User: The target is a DUF433 domain-containing protein from Chloroflexota.

Target sequence: MATSLNIQPLNLPIAPGKNGVVRVSGTRVTLDTVIHAFLRGATAEEIAQQYPTLELPDVYATISYCLQNTDEVNAYLDKRMKHAQAVKAENRKRFDQSGIRERLLARKL

Starting nanobody binder, numbered sequentially: QLQLVESGGGLVQAGGSMRLSCAASRNLNIYVMGWHRQAPGKQRELVAKIGFDLTEYADSVKGRFTISRDNTKNTVYLQMNSLKVEDTAVYYCAAENGLTGETYWGQGTQVTVSS

This is the structural model for those sequences.
Amino acid sequence: MATSLNIQPLNLPIAPGKNGVVRVSGTRVTLDTVIHAFLRGATAEEIAQQYPTLELPDVYATISYCLQNTDEVNAYLDKRMKHAQAVKAENRKRFDQSGIRERLLARKL
Amino acid sequence: QLQLVESGGGLVQAGGSMRLSCAASRNLNIYVMGWHRQAPGKQRELVAKIGFDLTEYADSVKGRFTISRDNTKNTVYLQMNSLKVEDTAVYYCAAENGLTGETYWGQGTQVTVSS
């Protein structure tokens, strides 16, 4: 079969960090960022232009993974949303003392 | 499979308000959500849809209806104000998987606006 393509496996360019946040190609760009852009209608090419640290093949591989694993991606994004909401609620509680907070911010030693 | 259940329909006087709810059996983080309606003898038409950062409305409801969603509760809402007799229809919740394009529909809830 001298004319056949020599097919080799592809490595997925996504991995969780120590805090469980999935990032692309060892960059600071999160899976969330790529998926949200894609869901809004951006092409892989547009995503790579918006996030120049990403290589186009890695953007396509990331999107392909998500298309094949929609339930897992949906669950992951849900956990990300709930964690972000919990952080916002805690920050509001810690800074709800507006008089004290305003004085501290103004002094900024 | 994603299941959608509408509620909040009923009878209301013209000029009144009503809020429809759509409860989803799964998280909605990758879904485009929408409301459609079908009046007797007419084709089903889009009323409103909400994506991730965009909303769209039919011209006939702009300024009177508001779509919103609460992904933490897996719920989509349609707030309907200044209701007119011509808003009488069965209202359907719809979801589109934003990755695959697969679409799901609820069973519908009747809204009847009396003069």

Reply: All structures and binding effects discussed here are computed, not measured.

User: Binder I30, in CDR1, rests against target L39, T70 and N74, and its backbone hydrogen-bonds to N74. For predicted binding, is I30Y an upgrade or a downgrade?

Reply: A large downgrade. The design cannot be placed reliably on the target, perhaps because tyrosine is too bulky for this spot.

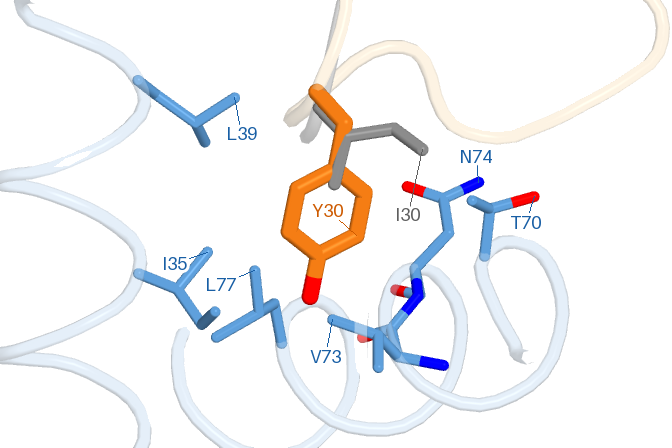
I30Y overlaid on the parent pose near target L39, T70 and N74, with the old side chain gray, the new one orange and target residues blue. These views use one predicted model apiece and draw its polar contacts as dashes; the text goes by what most predictions agree on, which may be fewer bonds.

User: Binder D53, in CDR2, forms a salt bridge with target R40, while L99, in CDR3, touches target F38, L39, C66, L67 and T70. Should D53E+L99F bind worse than the parent sequence?

Reply: No, it is predicted to bind better, and becomes the parent sequence. E53 keeps the salt bridge, and F99 adds target I35 to leucine's contacts. The ring may fill this hydrophobic patch more fully, but neither mutation can be credited alone.

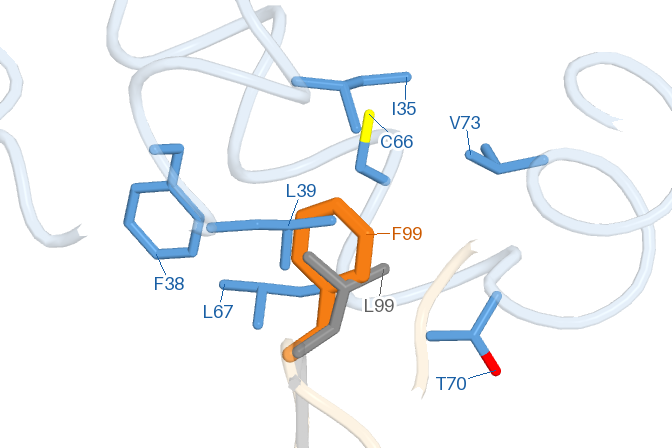
L99F with target I35, F38, L39, C66, L67 and T70.

User: In the model, does E53W, replacing the binder glutamate paired with target R40, tighten or loosen the complex?

Reply: It loosens the modelled complex greatly, leaving no dependable arrangement. Losing the negative charge beside arginine and adding a bulky ring may both contribute.

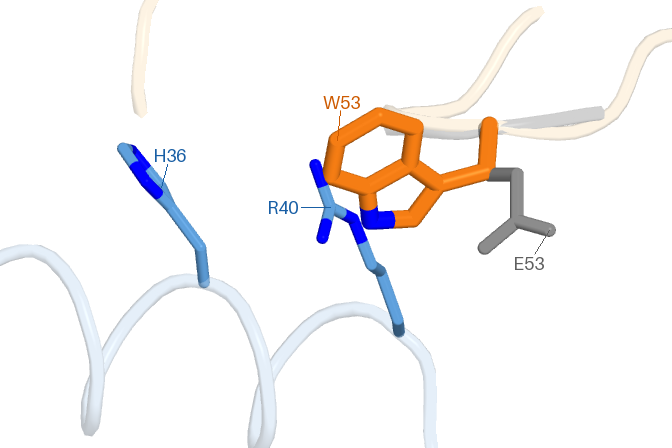
E53W overlaid on the parent pose near target H36 and R40.

User: Binder G101, in CDR3, has no consistent target contact. Weaker or stronger: the binder with G101R?

Reply: Neither; predicted binding is about the same, and G101 stays. Arginine finds no lasting partner either, suggesting that this position lies outside the interface.

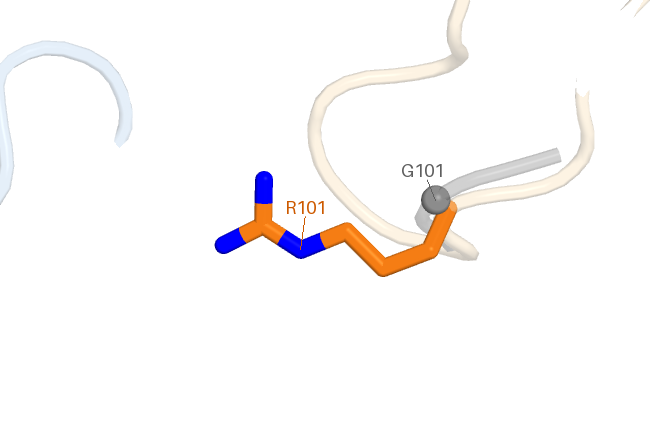
G101R, with no target residue close enough to draw.

User: Binder N27, in CDR1, touches target N74 and D78, and its backbone hydrogen-bonds to N74. What happens to binding with N27E?

Reply: Predicted binding decreases sharply, and no convincing complex forms. The new negative charge may be repelled by target D78.

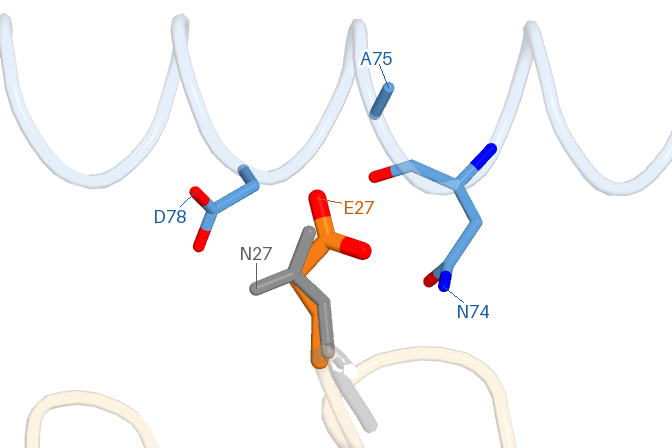
N27E overlaid on the parent pose near target N74, A75 and D78.

User: Binder L54, in CDR2, makes no lasting target contact. With L54G, would the complex be more or less stable?

Reply: More stable in the prediction, so L54G joins the parent sequence. Glycine makes no regular contact itself, but binder F52 now reaches target R40. A more flexible loop may let that ring settle closer.

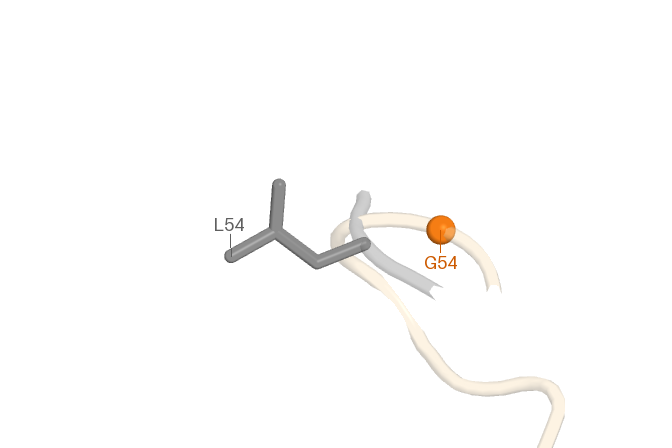
L54G, with no target residue close enough to draw.

User: Binder L28, in CDR1, only grazes target N74. Is L28H an upgrade or a downgrade?

Reply: A large predicted downgrade, with no trustworthy placement on the target. So faint a contact does not explain this; leucine may instead support the loop's shape.

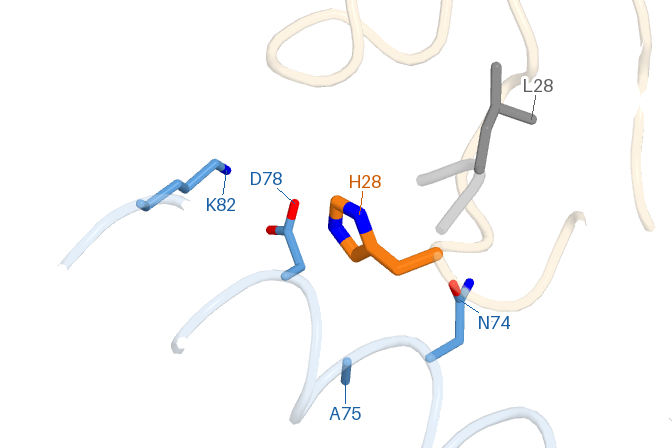
L28H overlaid on the parent pose near target N74, A75, D78 and K82.

User: Binder F52 lies against target L39 and R40. Should F52L bind worse than the parent sequence?

Reply: Yes, it is predicted to bind worse. Leucine keeps target L39 and gains H36 but loses R40, while binder F99 loses a contact with target V73. The flat ring probably suits the arginine's long side chain better.

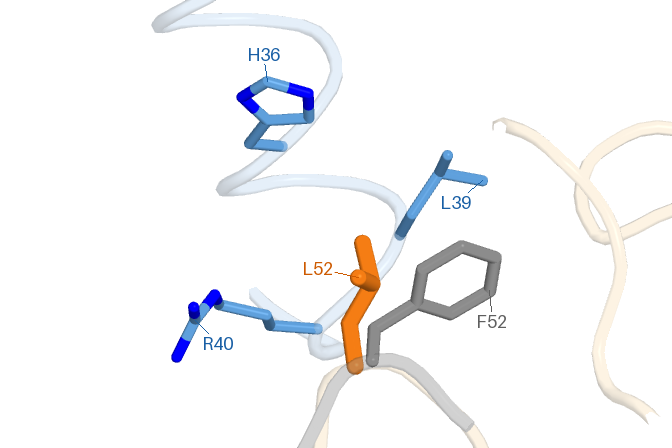
F52L with target H36, L39 and R40.

User: Binder Y31, in CDR1, just brushes target N74. Does Y31M tighten or loosen the modelled complex?

Reply: It loosens the modelled complex. Methionine has no persistent target contact, and binder I30 loses its backbone hydrogen bond to target N74. Tyrosine may help hold the neighboring backbone in position.

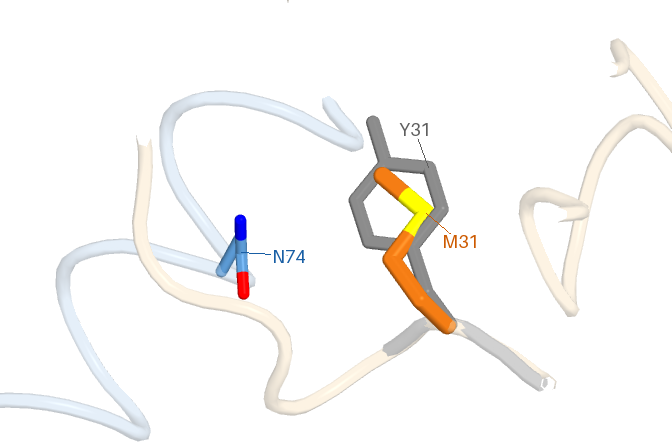
Y31M with target N74.

User: Binder I30 still contacts target L39, T70 and N74. Weaker or stronger: the binder with I30L?

Reply: Much weaker, as predicted by the model. Leucine keeps target T70 and N74 but misses L39. Binder N27 stops nestling against target N74, and binder N29 loses its backbone hydrogen bond to N74 and its contact with target L77. Together with I30Y, this suggests that isoleucine's particular shape, branched close to the backbone, matters beyond its hydrophobicity.

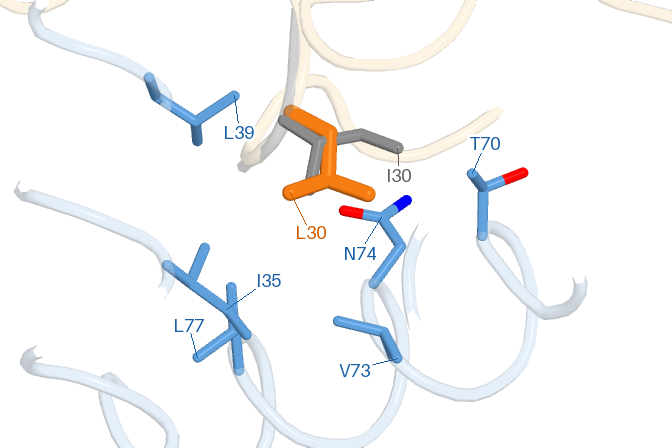
I30L with target L39, T70, N74 and L77.

User: Binder N97, in CDR3, hydrogen-bonds to target T70. What happens to binding with N97W?

Reply: Computed binding decreases steeply, and the binder's position becomes uncertain. Tryptophan probably cannot reproduce the small amide's hydrogen bond in the space available.

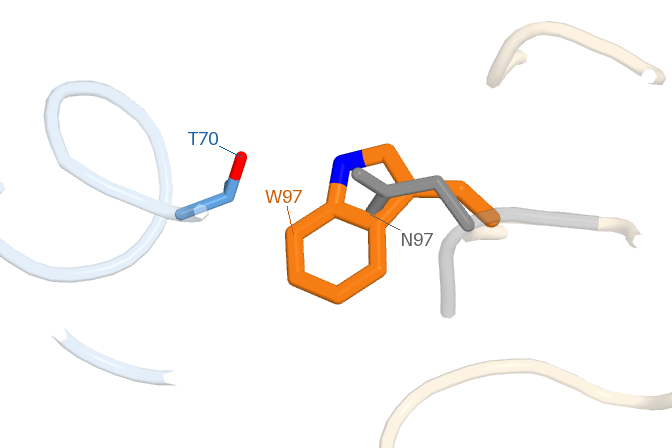
N97W overlaid on the parent pose near target T70.

User: Binder N29, in CDR1, touches target L77 and hydrogen-bonds through its backbone to N74. Binder F99 sits among target I35, F38, L39, C66, L67, T70 and V73. Would N29L+F99W make the complex more or less stable?

Reply: Far less stable in the prediction, with no well-defined binding arrangement. Tryptophan might overfill the hydrophobic patch, but this design alone cannot separate the mutations.

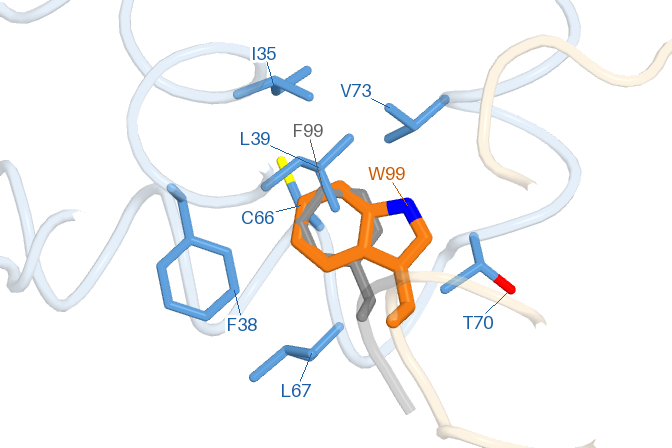
F99W with target I35, F38, L39, C66, L67 and V73.

User: Binder R26, in CDR1, forms a salt bridge with target D71. Is R26E an upgrade or a downgrade?

Reply: Neither; it is a sideways move in predicted binding, and R26 stays. Glutamate puts a like charge near target D71, and binder I30 loses its backbone hydrogen bond to target N74. These contacts do not explain the tolerance, though water may screen the charges.

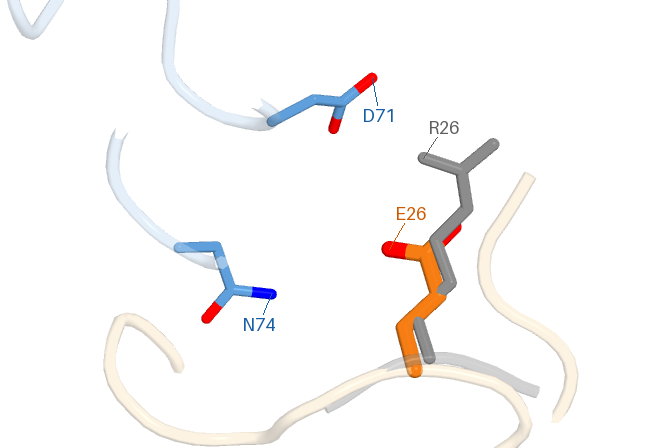
R26E with target D71 and N74.

User: Binder N29 still meets target N74 and L77. Does N29L alone tighten or loosen the modelled complex?

Reply: It tightens the modelled complex and enters the parent sequence. L29 keeps the backbone hydrogen bond and the L77 contact, and adds target D78 and M81. Binder N27 trades packing against target N74 for a hydrogen bond to its backbone, while binder F99 loses target V73. Leucine probably suits the nonpolar surface of target L77 and M81. This also points to F99W as the likely problem in N29L+F99W.

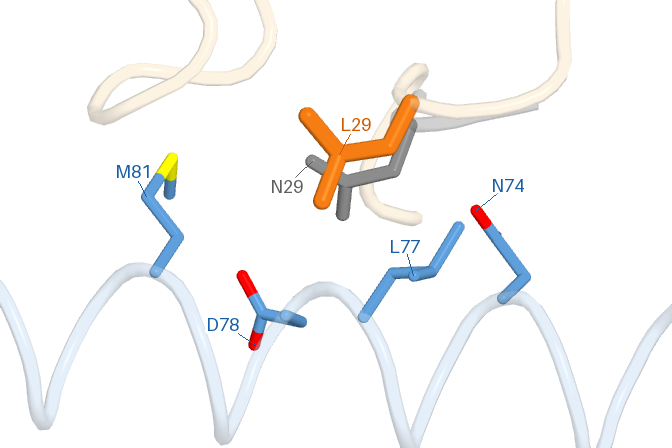
N29L with target N74, L77, D78 and M81.

User: Binder F52 touches target L39 and R40, and binder F99 touches target I35, F38, L39, C66, L67 and T70. Weaker or stronger: F52L+F99I?

Reply: Much weaker in the prediction. L52 contacts target H36, L39 and R40, but I99 loses target I35, F38 and L39. Binder L29 also loses its backbone hydrogen bond to target N74, and binder T72 and N97 no longer press against target M81 and T70, respectively. Isoleucine seems too short to span the patch, though F52L, unfavorable alone, may share the blame.

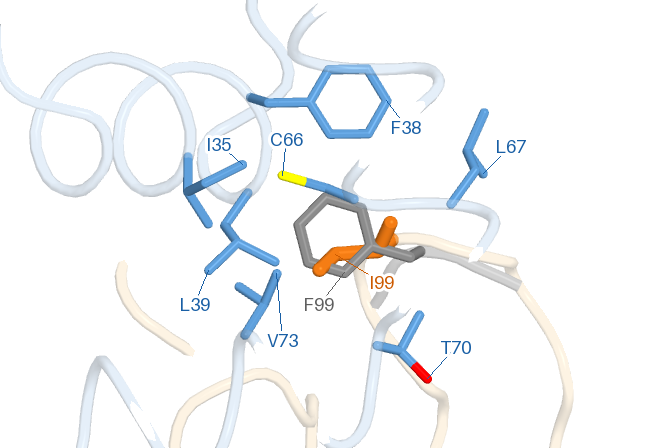
F99I with target I35, F38, L39, C66, L67 and T70.

User: What happens to binding with F52K, which replaces the binder ring beside target L39 and R40?

Reply: Predicted binding decreases greatly, and no reliable complex emerges. Lysine probably covers target L39 poorly and brings a repelling positive charge toward R40.

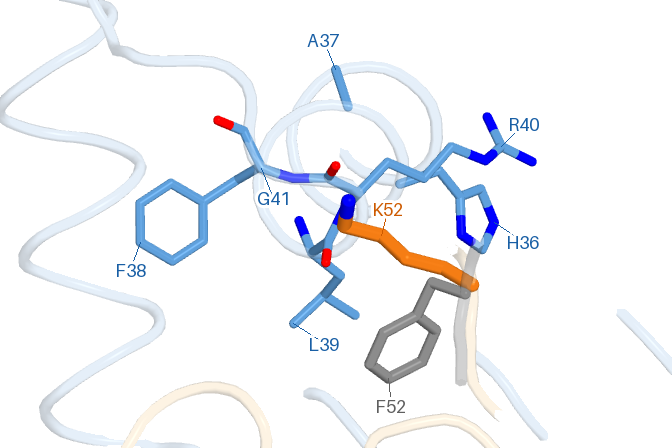
F52K overlaid on the parent pose near target H36, L39 and R40.

User: Binder Y31 has only a glancing contact with target N74. With Y31K, would the complex be more or less stable?

Reply: Far less stable in the model, which finds no clear place for the binder. Direct contacts do not account for this, but as with Y31M, the loop may need the aromatic ring for support.

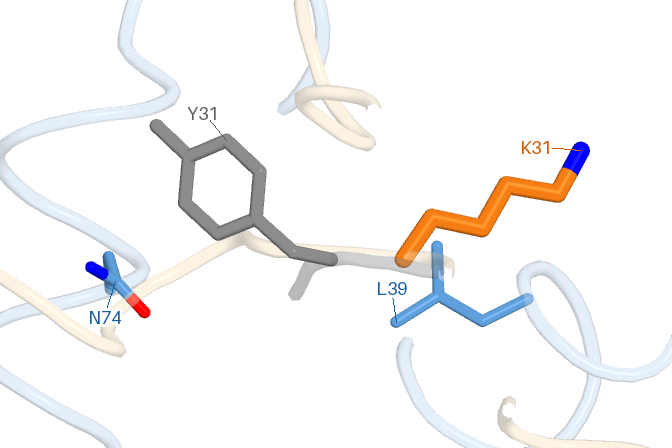
Y31K overlaid on the parent pose near target L39 and N74.

User: Which design is best overall?

Reply: The one carrying N29L+D53E+L54G+L99F. It is predicted to bind far better than the starting nanobody, with a confidently modelled interface.

Its sequence is: QLQLVESGGGLVQAGGSMRLSCAASRNLLIYVMGWHRQAPGKQRELVAKIGFEGTEYADSVKGRFTISRDNTKNTVYLQMNSLKVEDTAVYYCAAENGFTGETYWGQGTQVTVSS

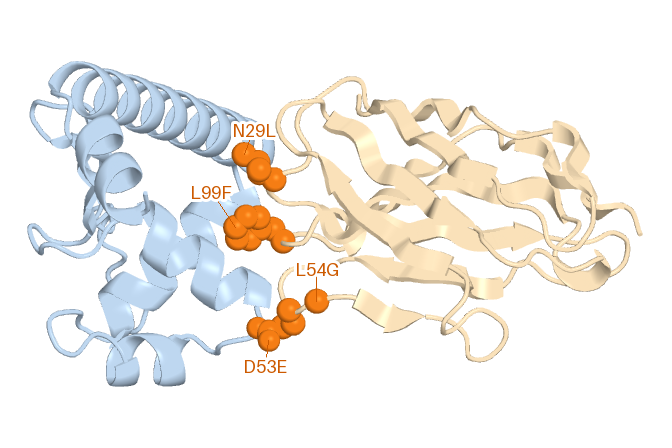
The whole final complex, with the target pale blue, the binder pale orange and side chains that differ from the start as orange spheres.

User: What does this target want from a binder?

Reply: The predictions favor closely fitted hydrophobic side chains against the target's helices. Binder F99 covers target I35, F38, L39, C66, L67 and T70, and designs with tryptophan or isoleucine there fare much worse, though each carries another mutation. Binder position 30 favors isoleucine between target L39, T70 and N74, position 29 leucine against target L77 and M81, and position 52 phenylalanine against target L39 and R40.

Around these, the predictions favor small polar partners. Binder N27 and the CDR1 backbone hydrogen-bond to target N74, and binder N97 to target T70. An acidic residue suits binder position 53 beside target R40, although the best design shows contact there without the salt bridge. Residues with little direct contact matter too, probably through loop shape, with binder L28, Y31 and G54 preferred.

The changes to avoid, according to the predictions, are large rings at binder positions 30, 53 and 97, a negative charge at 27, a positive charge at 52, and even the conservative-looking I30L and F52L. The charge changes R26E and G101R make little predicted difference.